A cysteine, the only one in the binding site, sits on a helix of our target, a fatty acyl-CoA reductase from the tick Ixodes scapularis. The structures here are models, so every effect on binding is a prediction rather than a measurement.

Target sequence, possibly a single domain: PQIVKHSEVQRFYEDEVIFITGATGFLGKVLVEKLLRSCPGIERIYLLIRPKRDLSPRRRFELFLRSACFQRLRQECPSSLNKLVVVDGDIREEKLGLKSGDYERLASDVSMVFHSAATVRFNEPLRNAVKINMEGTKNVLDLCHHIKKMKVSGV

Starting minibinder: MKVVILFMVSDSLEEVYDLVEYVISQLVPPDEYEVTKDEENNAVIIRYKDGSEIKILLISSDQ

Predicted starting complex, target first:
Amino acid sequence: PQIVKHSEVQRFYEDEVIFITGATGFLGKVLVEKLLRSCPGIERIYLLIRPKRDLSPRRRFELFLRSACFQRLRQECPSSLNKLVVVDGDIREEKLGLKSGDYERLASDVSMVFHSAATVRFNEPLRNAVKINMEGTKNVLDLCHHIKKMKVSGV
Amino acid sequence: MKVVILFMVSDSLEEVYDLVEYVISQLVPPDEYEVTKDEENNAVIIRYKDGSEIKILLISSDQ
């Protein structure tokens, strides 16, 4: 195993374009904050946000940015938040519910994917939990497969 | 190419492996991929016939 130092972690993410599902959840927010604060060389982070109740993806993004989790970034490096880009979609739908132009743009730009999915817990109805987990995961893996094919073809 | 997928799952590499194997088998012909466990790095690896990989890294929910 390779010994990894702080500078090597920052270099790993340098100039990368990242796609994150489940970013509006607690752990997703922590992940985004840590990436932006610790890895300033990241080029862009796409956030998959679906509409929820009466809230549009853009409104949900606005609320996301005001989270206490980002207080340090707002104070110390507010420009880092400009790297965040919302893509309107739904992980449970084919092609992530994205408009076709957005899906292809995402596949062309993205080099790293972080998928935050619901877990199956003991004593929960397995049918519902497994169904959601499998559908979303399948759609994310389909995107990853598409990205892999595009990178091989383009080179 | 760096394609990384992170799961927020219970602390079972076996459950994630089973889920990933099931899902990928629906997307890719069986002779074109291999799914393995990397217990040292707490990860599930999808390795394709052309040598490319997708790495699924597990994160504990209590991090």
């Amino acid at each position: 195993p390779q010994i990894v130092k702080h500078s090597e972690v920052q270099r790993f993410y340098e100039d990368e374009v990242i796609f994150i599902t489940g970013a509006t959840g607690f752990l997703g927010k922590v992940l985004v904050e840590k990436l932006l604060r610790s890895c300033p060389g990241i080029e862009r982070i796409y956030l998959l946000i679906r509409p929820k109740r009466d809230l549009s993806p853009r409104r949900r993004f606005e609320l996301f940015l005001r989270s206490a989790c980002f207080q340090r970034l707002r104070q110390e490096c507010p420009s880092s938040l400009n790297k965040l880009v919302v893509v309107d979609g739904d992980i449970r739908e084919e092609k992530l519910g994205l408009k076709s132009g957005d899906y292809e743009r995402l596949a062309s730009d993205v080099s790293m994917v972080f998928h935050s999915a619901a877990t199956v817990r003991f004593n929960e109805p397995l049918r519902n939990a497994v169904k959601i987990n499998m559908e979303g995961t399948k759609n994310v893996l389909d995107l990853c497969h598409h990205i892999k094919k595009m990178k091989v073809s383009g080179v | 190419m760096k394609v990384v997928i992170l799961f927020m799952v219970s602390d079972s590499l076996e459950e994630v492996y089973d889920l990933v194997e099931y899902v990928i088998s629906q997307l890719v012909p069986p002779d074109e991929y291999e799914v393995t466990k990397d217990e040292e790095n707490n990860a599930v690896i999808i390795r394709y016939k052309d040598g490319s990989e997708i790495k699924i890294l597990l994160i504990s929910s209590d991090q």

The binder's first strand pairs with target Val113 and His115, its helix lies against the target's Met134 to Asp142, and its later strands reach target Cys144 and Lys148. Substitutions always refer to the binder, and each round is compared with the parent sequence, the best design so far.

## Round 1: Positions 4 and 6

What does V4F+L6H do to the first strand? It ranks lower, with no reliable pose. Val4 has no stable contact, and Leu6 only grazes target Val113, Phe114 and His115. Histidine may be too polar here, but the two substitutions cannot be separated.

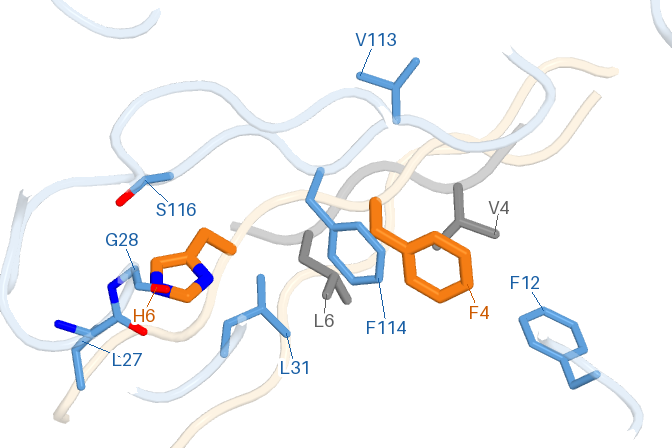
L6H and V4F near target Val113 and Phe114, with old side chains gray, new ones orange and target residues blue. These views use one predicted model apiece and draw its polar contacts as dashes; the description keeps to bonds found in a majority of the models.

## Round 2: Strands and helix

And L6V+V23L+Y48A? The combination is computed to be unfavorable, and its placement is uncertain. Val23 rests on target Thr137, Lys138 and Leu141, and Tyr48 on target His145 and Lys148. Losing the tyrosine ring plausibly removes useful surface.

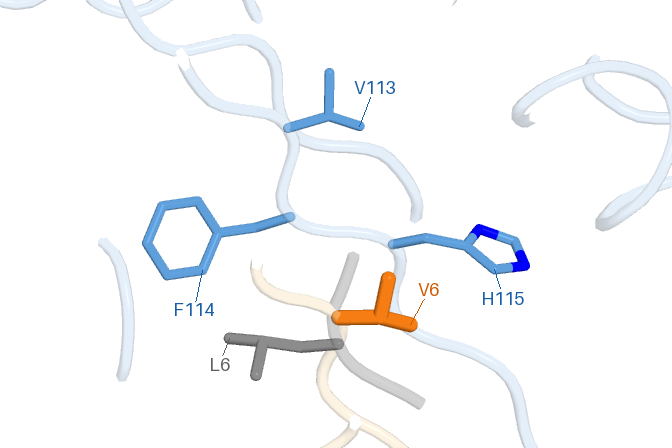
L6V beside target Val113, Phe114 and His115.

## Round 3: Strand and loops

How does I5L+L6F+V9G+Q63N fare? It ranks far higher and becomes the parent sequence. The pose shifts. Phe6 packs against the target's Phe12 and Phe114, while its backbone hydrogen-bonds to target Val113 and His115. Leu5 trades a backbone bond for packing on target Val113 and Cys144, Gly9 brushes target Ala117, and Asn63 makes no lasting contact.

Binder residues 4 and 8 gain backbone bonds as residue 7 loses one. Longer strand pairing and aromatic packing probably both help.

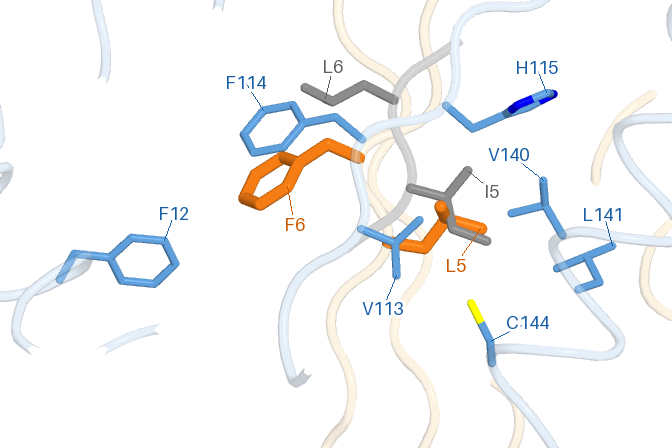
L6F and I5L among target Phe12, Val113, Phe114 and Cys144.

## Round 4: Two lysines

What follows from F7K+L19K? Binding is predicted to diminish sharply, and no dependable pose emerges. Phe7 lies against target His115, Ala117 and Thr137, with Leu19 also on Thr137. Burying charges there would likely be costly.

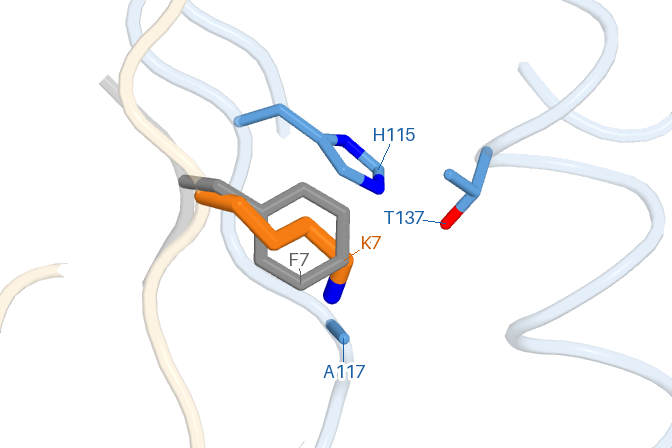
F7K laid onto the earlier pose, near target His115, Ala117 and Thr137.

## Round 5: Three loop positions

Where does G9F+V28S+D50M land? Far lower, without a trustworthy placement. Gly9 and Val28 only skim target Ala117 and His145, respectively, but Asp50 has a salt bridge to target Lys148 that methionine cannot make. Crowding at position 9 may also matter.

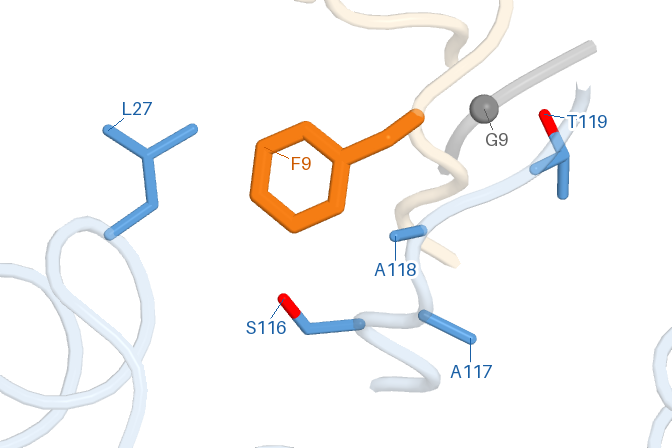
G9F near target Ser116, Ala117 and Ala118.

## Round 6: Arginine and leucine

What about V4R+V23L? The pair is predicted to boost binding and is carried forward. Arg4 keeps valine's backbone bonds, adds packing on the target's Phe12 and Met112, and forms a salt bridge with the target's Glu16. Arginine's long stem and charged tip seem suited to this mixed surface.

Leu23 retains target Lys138 while exchanging Leu141 for Thr137, and binder Gln26 gains a hydrogen bond to that lysine. V23L also appears in round 2, a reminder that outcomes belong to whole combinations.

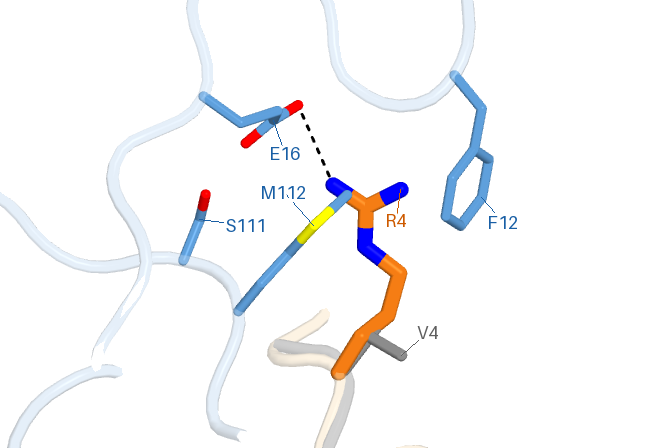
V4R with target Phe12, Glu16, Ser111 and Met112.

## Round 7: Moving charges

How does K2E+S12D+S52K compare? It ranks higher, giving a new parent sequence. Ser52's contacts with target Lys148 give way to hydrogen bonds from Lys52 to the backbone of target Cys144, His145 and Ile147. Carbonyls exposed at a helix end welcome a positive group, which may offset the loss of binder Asp50's salt bridge. Glu2 just reaches target Ser111, and Asp12 has no steady partner.

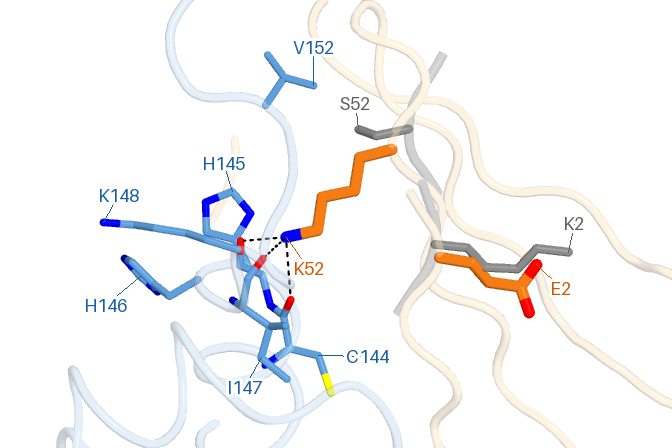
S52K and K2E with target Cys144, His145, Ile147 and Lys148.

## Round 8: Helix and flanking strands

What comes of E2R+L23I+Q26M+I54L? It is computed to be strongly unfavorable. Met26 still touches target Lys138 but loses glutamine's hydrogen bond. Ile23 adds target Leu141 as binder Ile24 loses it, while Arg2 and Leu54 keep their predecessors' contacts. The missing bond may contribute, though the contacts hardly explain so large a drop.

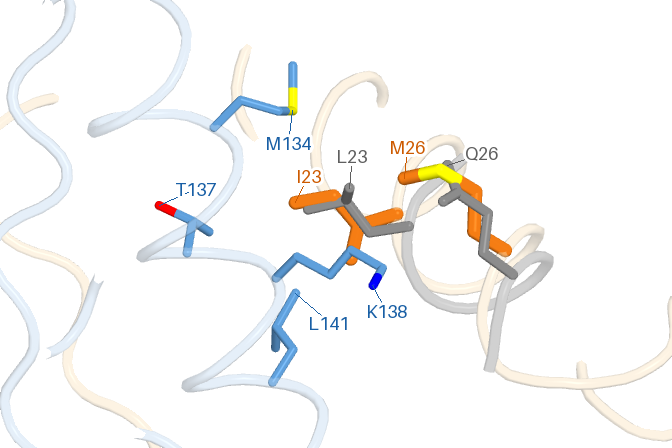
L23I and Q26M against target Met134, Thr137, Lys138 and Leu141.

## Round 9: Proline and two charges

What happens with G9P+E15R+I54E? The variant ranks much lower and cannot be placed reliably. Gly9 and Glu15 contact little or nothing, whereas Ile54 packs on target Cys144. Glutamate probably suits that nonpolar spot poorly, and proline restricts the loop.

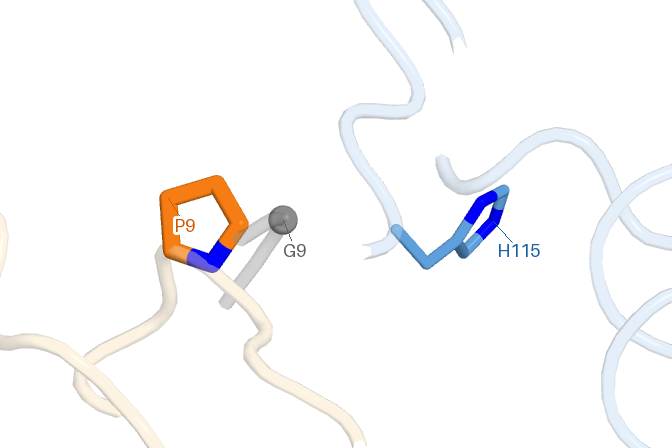
G9P laid onto the earlier pose, near target His115.

## Round 10: Two prolines

And L5P+S10F+I24V+V28P? A steep loss of binding is predicted, with the pose unresolved. Leu5 packs on target Val113 and Cys144, Ile24 on target Leu141, and Val28 on target His145. Proline lacks a backbone NH, so at position 5 it could disrupt the binder's sheet.

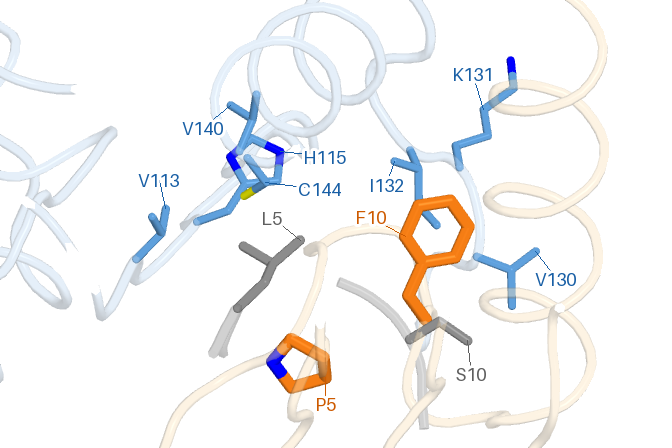
L5P and S10F laid onto the earlier pose, near target Val113, Ile132 and Cys144.

## Round 11: Rings and an acid

How does F6W+M8H+I54D rank? Far below the parent sequence, with no convincing pose. Phe6 and Met8 both lie on target Phe114. Tryptophan may be too bulky, histidine too polar, or aspartate unwelcome beside target Cys144.

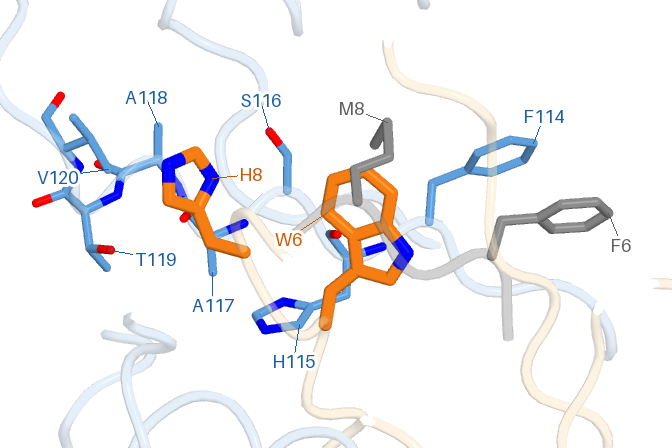
F6W and M8H laid onto the earlier pose, along target Phe114, His115 and Ser116.

## Round 12: The helix face

What does E2S+L23E+L27A bring? The model finds it highly unfavorable. Ser2 gains a backbone bond to target Lys151, but Glu23 loses target Thr137. Where Leu27 covers target Lys138, Leu141 and Asp142, alanine only grazes the lysine, and binder Gln26's hydrogen bond disappears. Thinner hydrophobic packing is a likely cause.

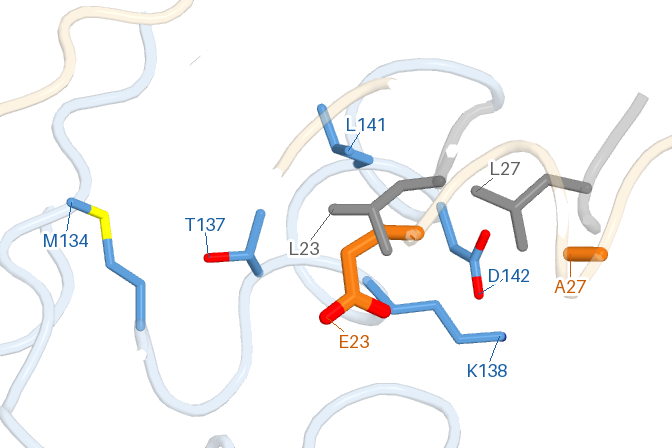
L23E and L27A facing target Thr137, Lys138, Leu141 and Asp142.

## Round 13: Positions 1, 7 and 8

What is the effect of M1A+F7I+M8Q? Predicted binding falls substantially. Ala1 loses target Lys148, and Ile7 merely brushes target His115, on which Phe7 packs. Gln8 adds a backbone bond to target Ala117 but gives up packing on Phe114 and His115, suggesting that backbone bonds cannot replace side-chain fit.

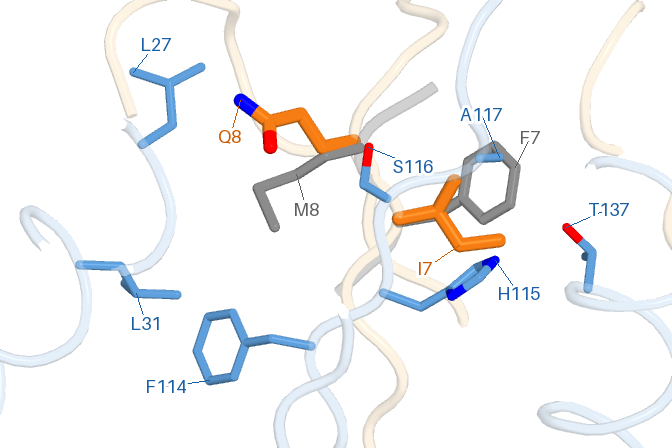
M8Q and F7I near target Phe114, His115, Ser116 and Ala117.

## Round 14: Acids and aromatics

Where does M1D+G9Y+L27E+I54F fall? It ranks far lower, and its position on the target is unclear. Met1 and Leu27 are packing residues, and Glu27 could be repelled by target Asp142. The new rings may crowd the loop and target Cys144.

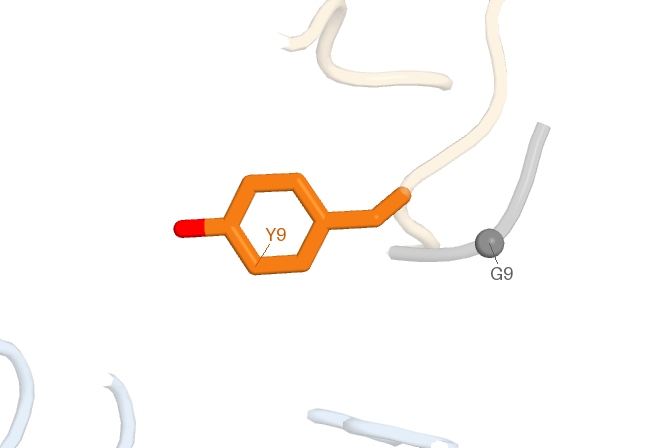
G9Y laid onto the earlier pose, with no target residue close enough to draw.

## Round 15: Positions 2, 4 and 15

What about E2K+R4V+E15Q? This set is computed to be unfavorable. Val4 preserves the backbone bonds to target Ser111 and Val113 but loses arginine's packing on the target's Phe12 and Met112. Lys2 makes only glancing contacts and Gln15 no stable ones, so lost packing is a plausible, though unisolated, cause.

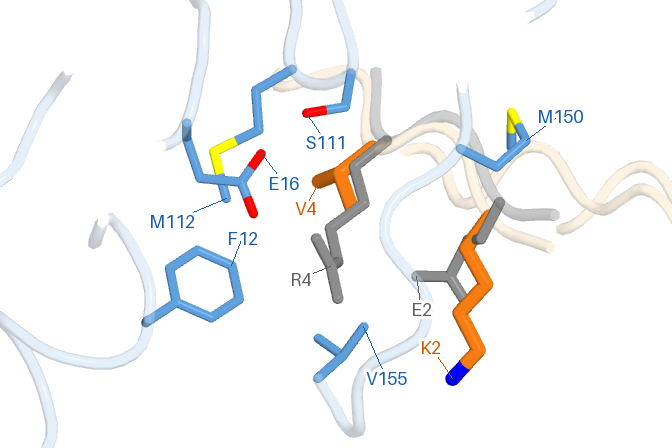
R4V and E2K near target Phe12, Glu16, Ser111 and Met112.

## Round 16: Leucines and methionine

How does F7L+M8L+S10M fare? It is predicted to boost binding and is kept. Leu7 maintains packing on target His115. Leu8 stops packing there but holds target Phe114 and Ser116, adding a backbone bond to Ala117. Met10 packs on that alanine, where Ser10 only skims target Ile132. Unlike round 13, the extra bond comes with hydrophobic contact largely intact, which may explain the difference.

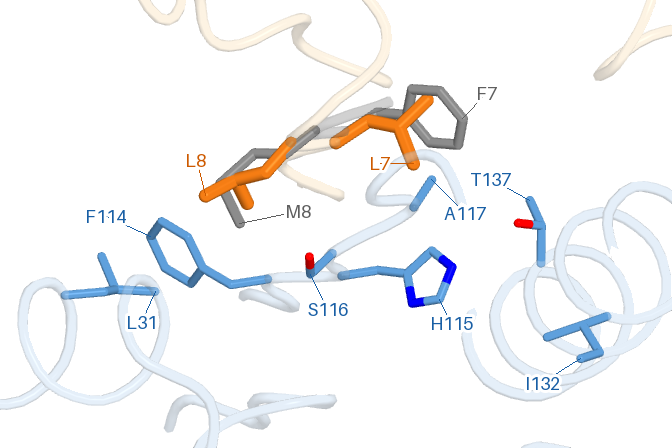
M8L and F7L along target Phe114, His115, Ser116 and Ala117.

## What the target wants

The best design overall, from round 16, ranks far above the start and has a confidently predicted interface: MEVRLFLLGMDDLEEVYDLVEYLISQLVPPDEYEVTKDEENNAVIIRYKDGKEIKILLISSDN

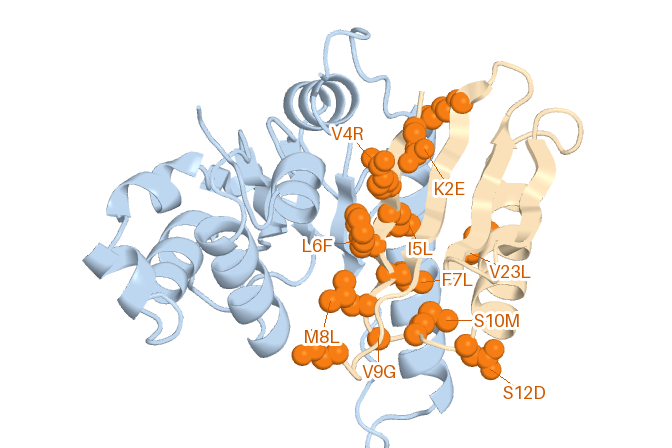
The whole final complex, target pale blue and binder pale orange, with side chains that differ from the start as orange spheres.

The predictions favor a strand whose positions 4, 6 and 8 pair with the target backbone from Ser111 to Ala117. Its side chains matter too: arginine at 4 and phenylalanine at 6 cover the target's Phe12 and Met112, while leucines at 5, 7 and 8 and methionine at 10 extend the nonpolar contact.

On the binder helix, they favor hydrophobic residues at 19, 22, 23, 24 and 27 against target Met134 to Asp142, with Gln26 hydrogen-bonding to target Lys138. Near the end of that target helix, binder Tyr48 meets His145, Lys52 bonds to the backbone, and Ile54 covers Cys144.

They disfavor combinations that put charges at 7, 19, 23, 27 or 54, proline in the pairing strand, or an aromatic ring or proline in place of Gly9. Because every round changes several residues, each preference remains an inference.